# Fitting a minibinder to an AIG1-type G domain

A glutamate sits on a strand at the heart of this target site, with an acidic loop before it and an arginine beside it. The target is an AIG1-type G domain-containing protein from Cyprinidae, and the binder is a helical design of 64 residues.

Target sequence: MIIVLLGKSVSENSRVGNFILGRAAFDSEAPPDVVERVGGRLKDRHVIIINSPQLLQTNISDHQITQTVRECVSLSDPGPHVIVLLLEHEQCSTEEQERVEKLLDSFSERLFQHTMVLSTQEPTETNDILQEIIQKCSDRHFSLQRSSSPDDLLRAFEDIVKMNDGRHLDVGHFSRSS

Starting binder: DAKVIRQLEYRLRKLEKVIKEGDAENVGIYTLNITVKVAMNPDNKEAREILAEALRKAAAFAGQ

Folding the sequences together gives this model.
């Protein structure tokens, strides 16, 4: 199972990636512009994480986005099964929404069929922008708490794989539709 | 350029770490991390030299 982890915080992406792998695989002080593929296990399931903590940052150039997306695509060959958007209620604004939409323009319309939102902080208020993004992901939202089980997260990932009939996202998709 | 080399040097250090730990799967995976970055920068001679070093380290590990 190939999982692409997208976010805007090296420390938060590392914490989530390390929770998935059950070990300190990702460095919280890694350079934010480094994309890493790491292998391991989530429970008894073999997983590969492609970690990109920069792509949801609003201050990176379109050139950096394109280069980083291209690297994620190449590392995910033949394609990812799951895409995780690491987004928090208090840090999700129109700028983050526009960033997510730009990433979709760099992939295919099928991207959301493989995508879930993951949040690590308890919401204090609703965020309409975050809810719009979650709705585009077919209401796939996982709230990672200290009490969260790796089994629950694995089930969320396996539900996405099942909904796509075990198929990965075609990241090199050359749709014949003009 | 200097940004590409810095990223490759970071990945080479990660490869060295997983070799020391005996993590055979991630030895192959970090070799792939380096290979992909070099393939995206085909005209960079220093990048290709880093890849050559990574391949030597991975081959030495596999022969142990």

All structures and binding effects here are computed predictions, not experimental results. Each mutant is made from, and compared with, the best design so far, called the template.

## The binder's loop and second helix

Problem. Binder D23, in a loop, only grazes target R23. What does lengthening it with D23E do?

Solution. Predicted binding is much weaker, and the mutant cannot be placed reliably on the target. The charge is the same, so aspartate may help shape the loop, but the contacts do not explain the loss.

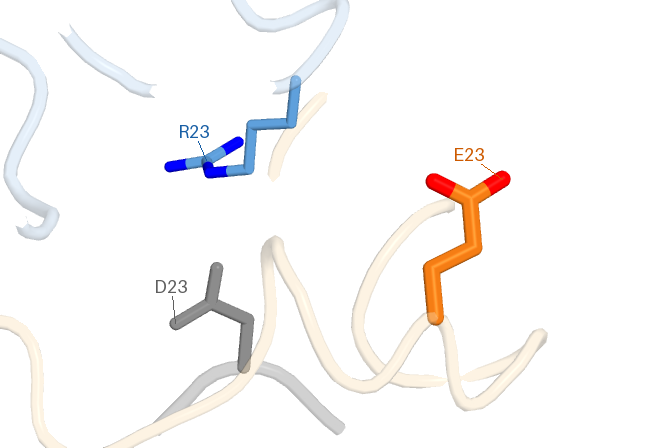
D23E laid onto the template's pose near target R23, with the old side chain gray, the new one orange and the target residue blue. The close-ups each come from a single predicted structure, whose polar contacts are dashed; only those that persist from model to model count as bonds in the text.

Problem. Binder L32, on helix 2, rests against target R37. How does L32R fare?

Solution. The mutant is expected to be a stronger binder and becomes the template. R32 still lies against R37 despite their like charges. Arginines can stack, and nearby target D77 may ease the repulsion, though neither is established as the cause.

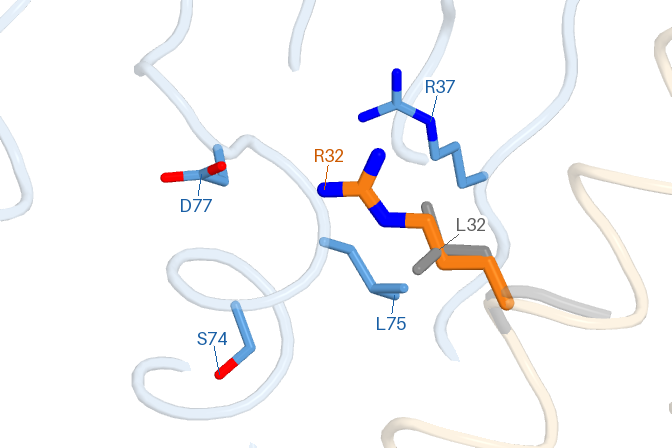
L32R with target R37, S74, L75 and D77.

Problem. Binder Y30, on helix 2, hydrogen-bonds to target E36 and presses against E36 and V38. What follows from Y30M?

Solution. Predicted binding is far weaker, so Y30 stays. Methionine keeps the V38 contact but loses both interactions with E36, suggesting that a nonpolar chain cannot replace the ring and its hydroxyl.

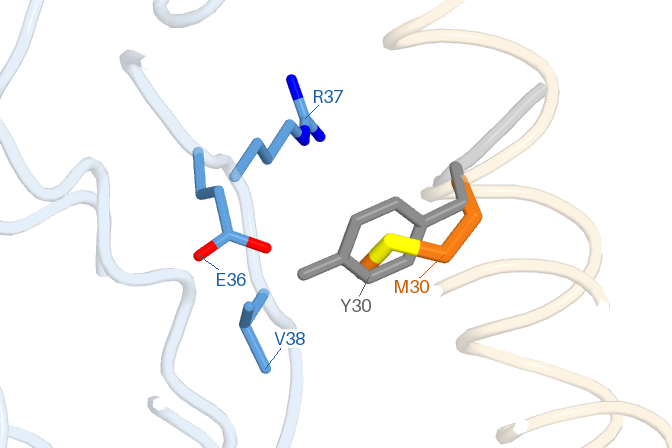
Y30M with target E36, R37 and V38.

Problem. Binder E25, early in helix 2, touches target G39 and H46 and hydrogen-bonds to the histidine. What is the effect of E25L?

Solution. A much weaker binder is expected, with no dependable docking position. Leucine cannot form the hydrogen bond, but that need not be the main cost: a greasy side chain may simply suit this polar spot poorly.

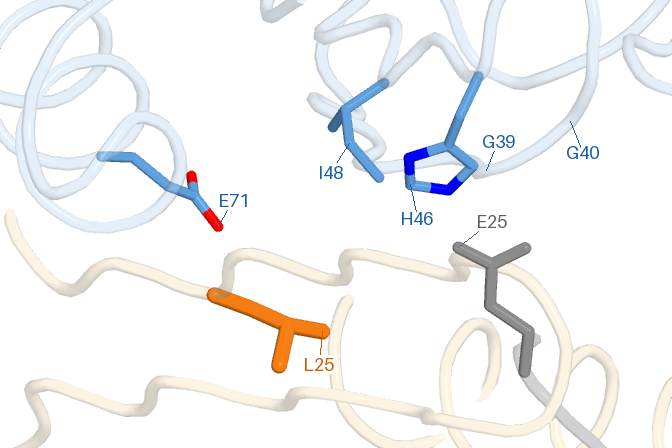
E25L laid onto the template's pose, with target G39, G40, H46, I48 and E71.

## Along the target's strand

Problem. On binder helix 1, R11 bonds to the backbone of target V35 and pairs with E71. On helix 2, E25 bonds to target H46, N26 bonds to the G39 backbone, and R32 lies against R37. What do R11Q, E25T, N26V and R32M do together?

Solution. Predicted binding is weaker, and the template stands. Q11 keeps the backbone bond without the salt bridge, and M32 still meets R37. T25 and V26 make no lasting contact, and binder Y30 loses its hold on E36. The lost polar contacts probably matter, but no single change can be blamed.

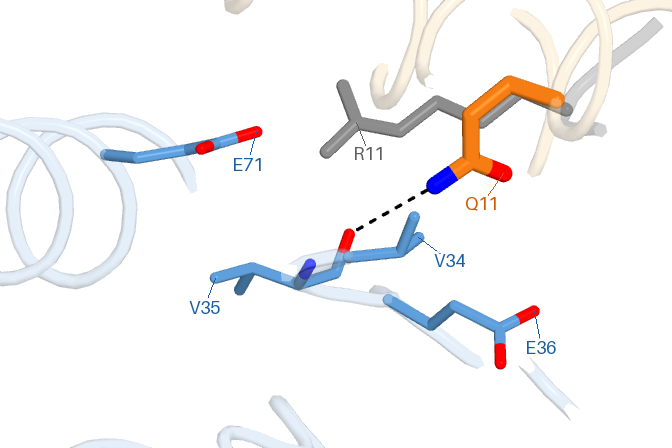
R11Q with target V34, V35, E36 and E71.

Problem. Binder N33, midway along helix 2, sits against target R37 and hydrogen-bonds to its backbone. What happens with N33R?

Solution. This mutant is expected to be a far weaker binder, and no reliable complex emerges. Arginine is probably too long for a place where a short amide reaches the backbone.

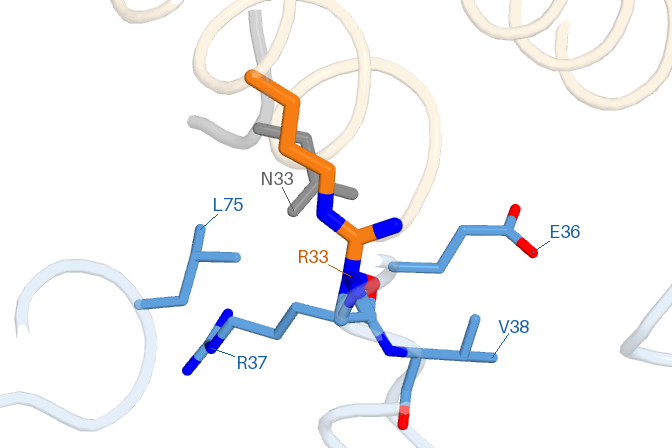
N33R with target E36, R37, V38 and L75.

Problem. Binder K14, on helix 1, forms a salt bridge with target E36 and a hydrogen bond to the A25 backbone. How does K14L compare?

Solution. Predicted binding is much weaker. Leucine only brushes E36, and binder Y30 also loses its bond to that glutamate. The lysine's charged tip likely anchors the helix while positioning E36 for the tyrosine.

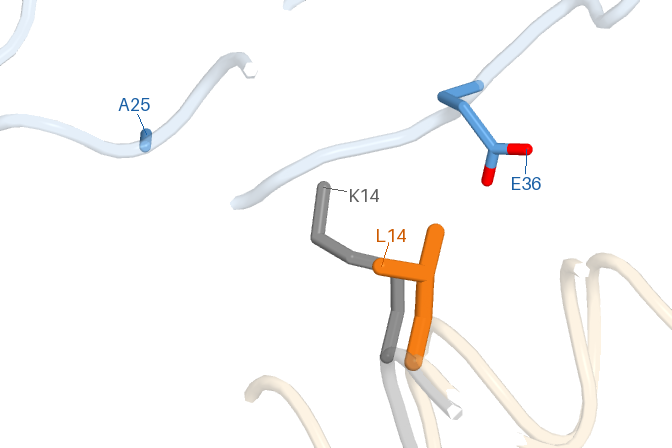
K14L with target A25 and E36.

Problem. Binder I29, on helix 2, lies against target R37 and V38. What does I29N do?

Solution. Predicted binding is stronger, and N29 joins R32 in the template. The asparagine gives up V38 but hydrogen-bonds to R37, while binder R32 gains a bond to the backbone of target S74. A polar partner seems to suit R37 better than a purely nonpolar one.

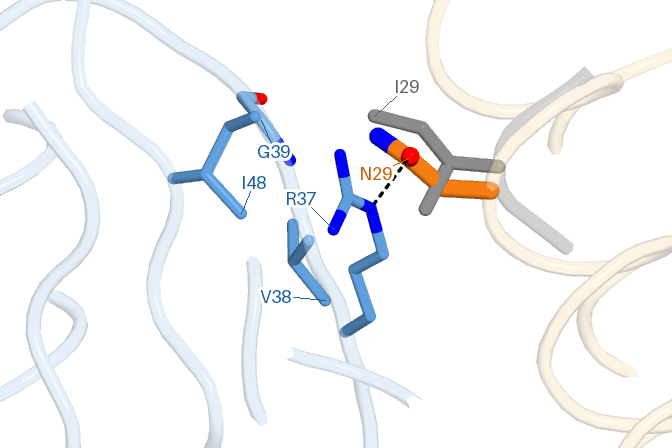
I29N with target R37, V38, G39 and I48.

Problem. Binder Q7 bonds to target D33, and binder Y10 covers target A30, P31 and V34. Binder R11 engages target V34, V35 and E71, and binder E25 bonds to target H46. What is the combined effect of Q7A, Y10W, R11N and E25R?

Solution. Predicted binding is about the same, so the template is kept. W10 adds contact with target D27, while A7, N11 and R25 only skim the surface. The larger ring may offset the lost bonds, or those bonds may count for little. Here, at least, the H46 bond is dispensable.

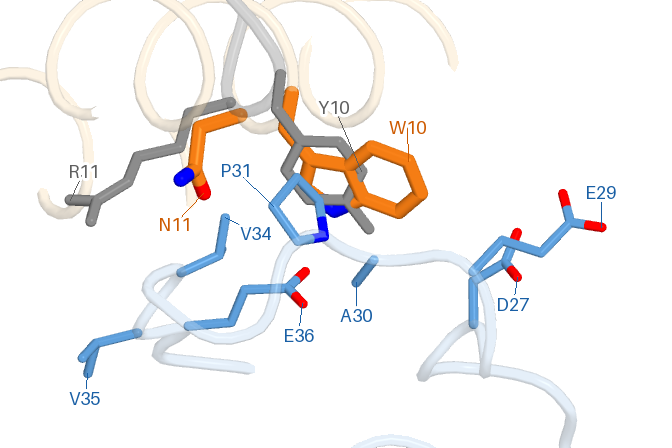
Y10W and R11N with target D27, E29, A30, P31, V34, V35 and E36.

Problem. Binder N33 now touches target E36 as well as R37, still bonding to the R37 backbone. How does N33F fare?

Solution. A far weaker binder is expected. The ring meets target V35, E36 and L75 but cannot make the backbone bond. Together with N33R, this suggests that the position needs a small polar side chain.

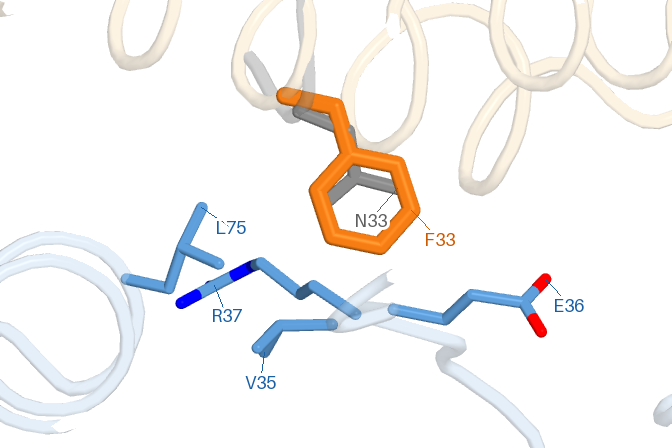
N33F with target V35, E36, R37 and L75.

## The target's acidic loop and the binder's first and third helices

Problem. On binder helix 1, K3 grazes target D33, Q7 bonds to D33 and touches V34, and R11 engages V34, V35 and E71. Binder G63, on helix 3, has no lasting target contact. What do K3M, Q7S, R11L and G63A do?

Solution. The mutant is expected to be a stronger binder, and all four changes enter the template. M3 rests on D33, S7 keeps the hydrogen bond, L11 retains only V34, and A63 stays out of contact. Binder K37 picks up a salt bridge and a backbone bond with D33 as binder R6 loses its own bridge there. The loop may fit more snugly, but no one change can take the credit.

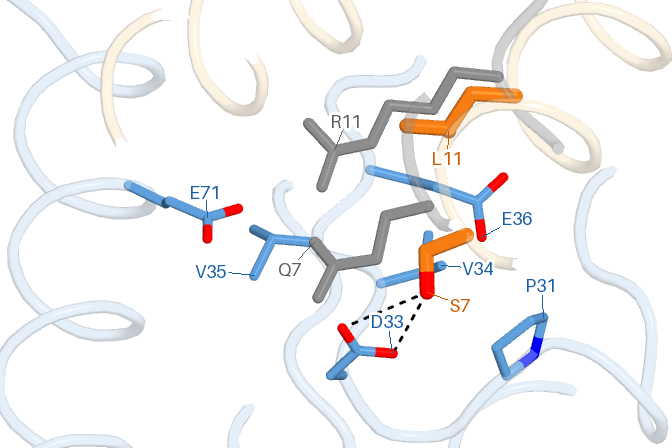
Q7S and R11L with target P31, D33, V34, V35, E36 and E71.

Problem. Binder Y10 covers target D27, A30, P31 and V34, and binder L11 touches V34. Binder K14 holds target A25 and E36, and binder D23 grazes target R23. What follows from Y10W, L11H, K14L and D23S?

Solution. Predicted binding is weaker, and none is carried forward. W10 adds target E29, but H11 and L14 make only faint contact and S23 none that lasts. Losing K14 is the likeliest cause, since that change is costly on its own.

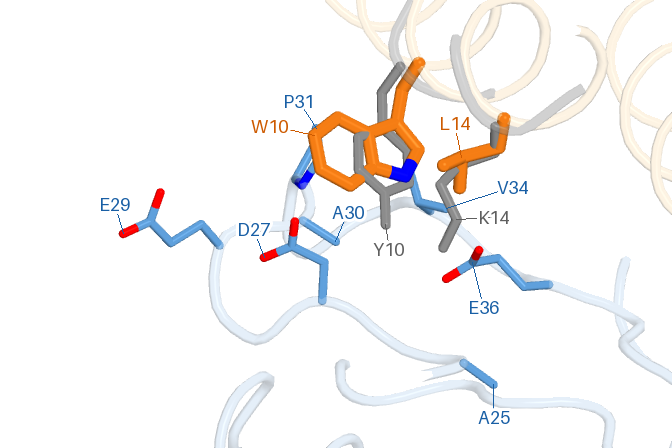
Y10W and K14L with target A25, D27, E29, A30, P31, V34 and E36.

Problem. Binder S7 hydrogen-bonds to target D33. What does adding a methyl group with S7T do?

Solution. Predicted binding is essentially unchanged, and S7 stays. Threonine keeps the bond and adds contact with target P31, D33 and V34, which apparently contributes little.

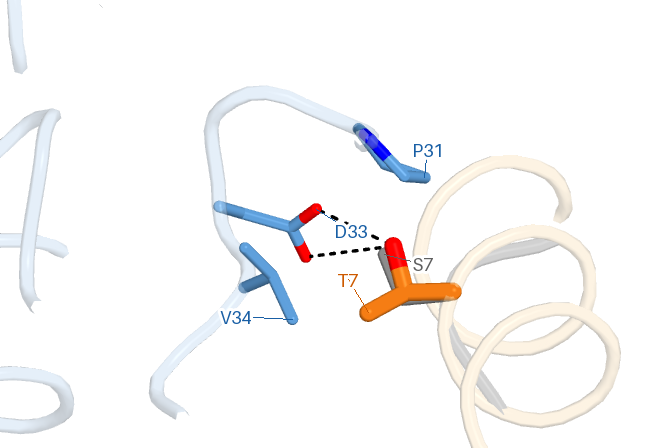
S7T with target P31, D33 and V34.

Problem. Binder A59, on helix 3, makes no persistent contact with the target. How does A59R compare?

Solution. The mutant is expected to bind about as well as the template and is not adopted. Arginine finds no partner either, probably because this position lies outside the interface.

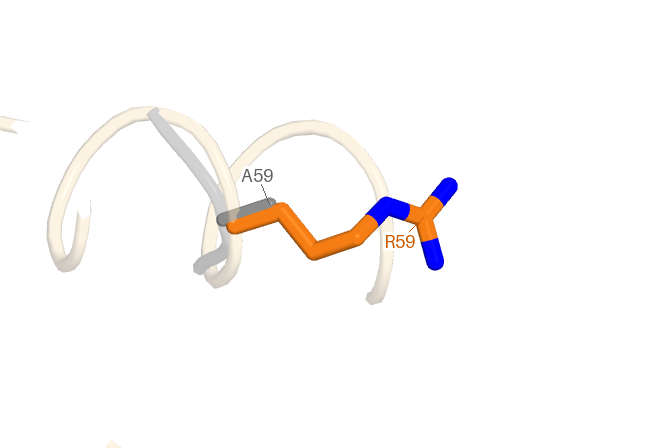
A59R, with no target residue near enough to draw.

Problem. Binder Y10 lies over target D27, A30, P31 and V34. What happens when Y10F removes its hydroxyl?

Solution. Predicted binding holds level, and Y10 remains. Phenylalanine touches the same residues, so the ring likely does the work.

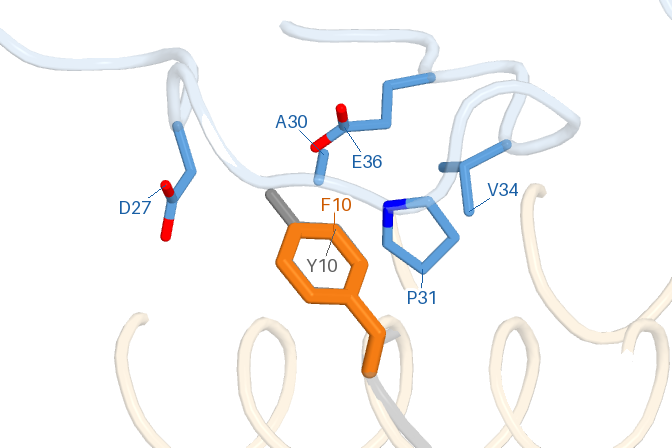
Y10F with target D27, A30, P31, V34 and E36.

## The whole interface

The best design carries K3M, Q7S, R11L, I29N, L32R and G63A. Its interface is modelled with confidence, and its predicted binding is far stronger than that of the starting binder.

Final binder: DAMVIRSLEYLLRKLEKVIKEGDAENVGNYTRNITVKVAMNPDNKEAREILAEALRKAAAFAAQ

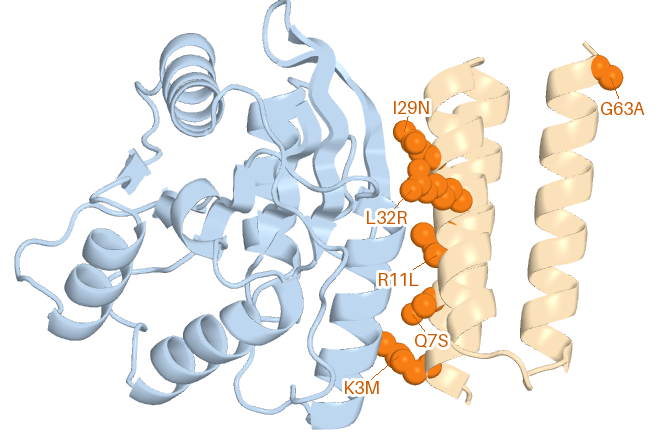
The final complex, with the target pale blue, the binder pale orange and the side chains that differ from the start as orange spheres.

The predictions favor a binder that meets the target's strand with well-placed polar groups: lysine at 14 and tyrosine at 30 for target E36, and asparagines at 29 and 33 for target R37 and its backbone. Arginine is preferred to leucine at 32, despite the neighboring positive charge.

Against the acidic loop, they support an aromatic ring at binder position 10 and accept serine or threonine at 7. Nonpolar residues at 3 and 11 are favored only as part of a combined change.

They argue against bulky residues at 33, against leucine at 14 or 25 and methionine at 30, and against lengthening binder D23 to glutamate.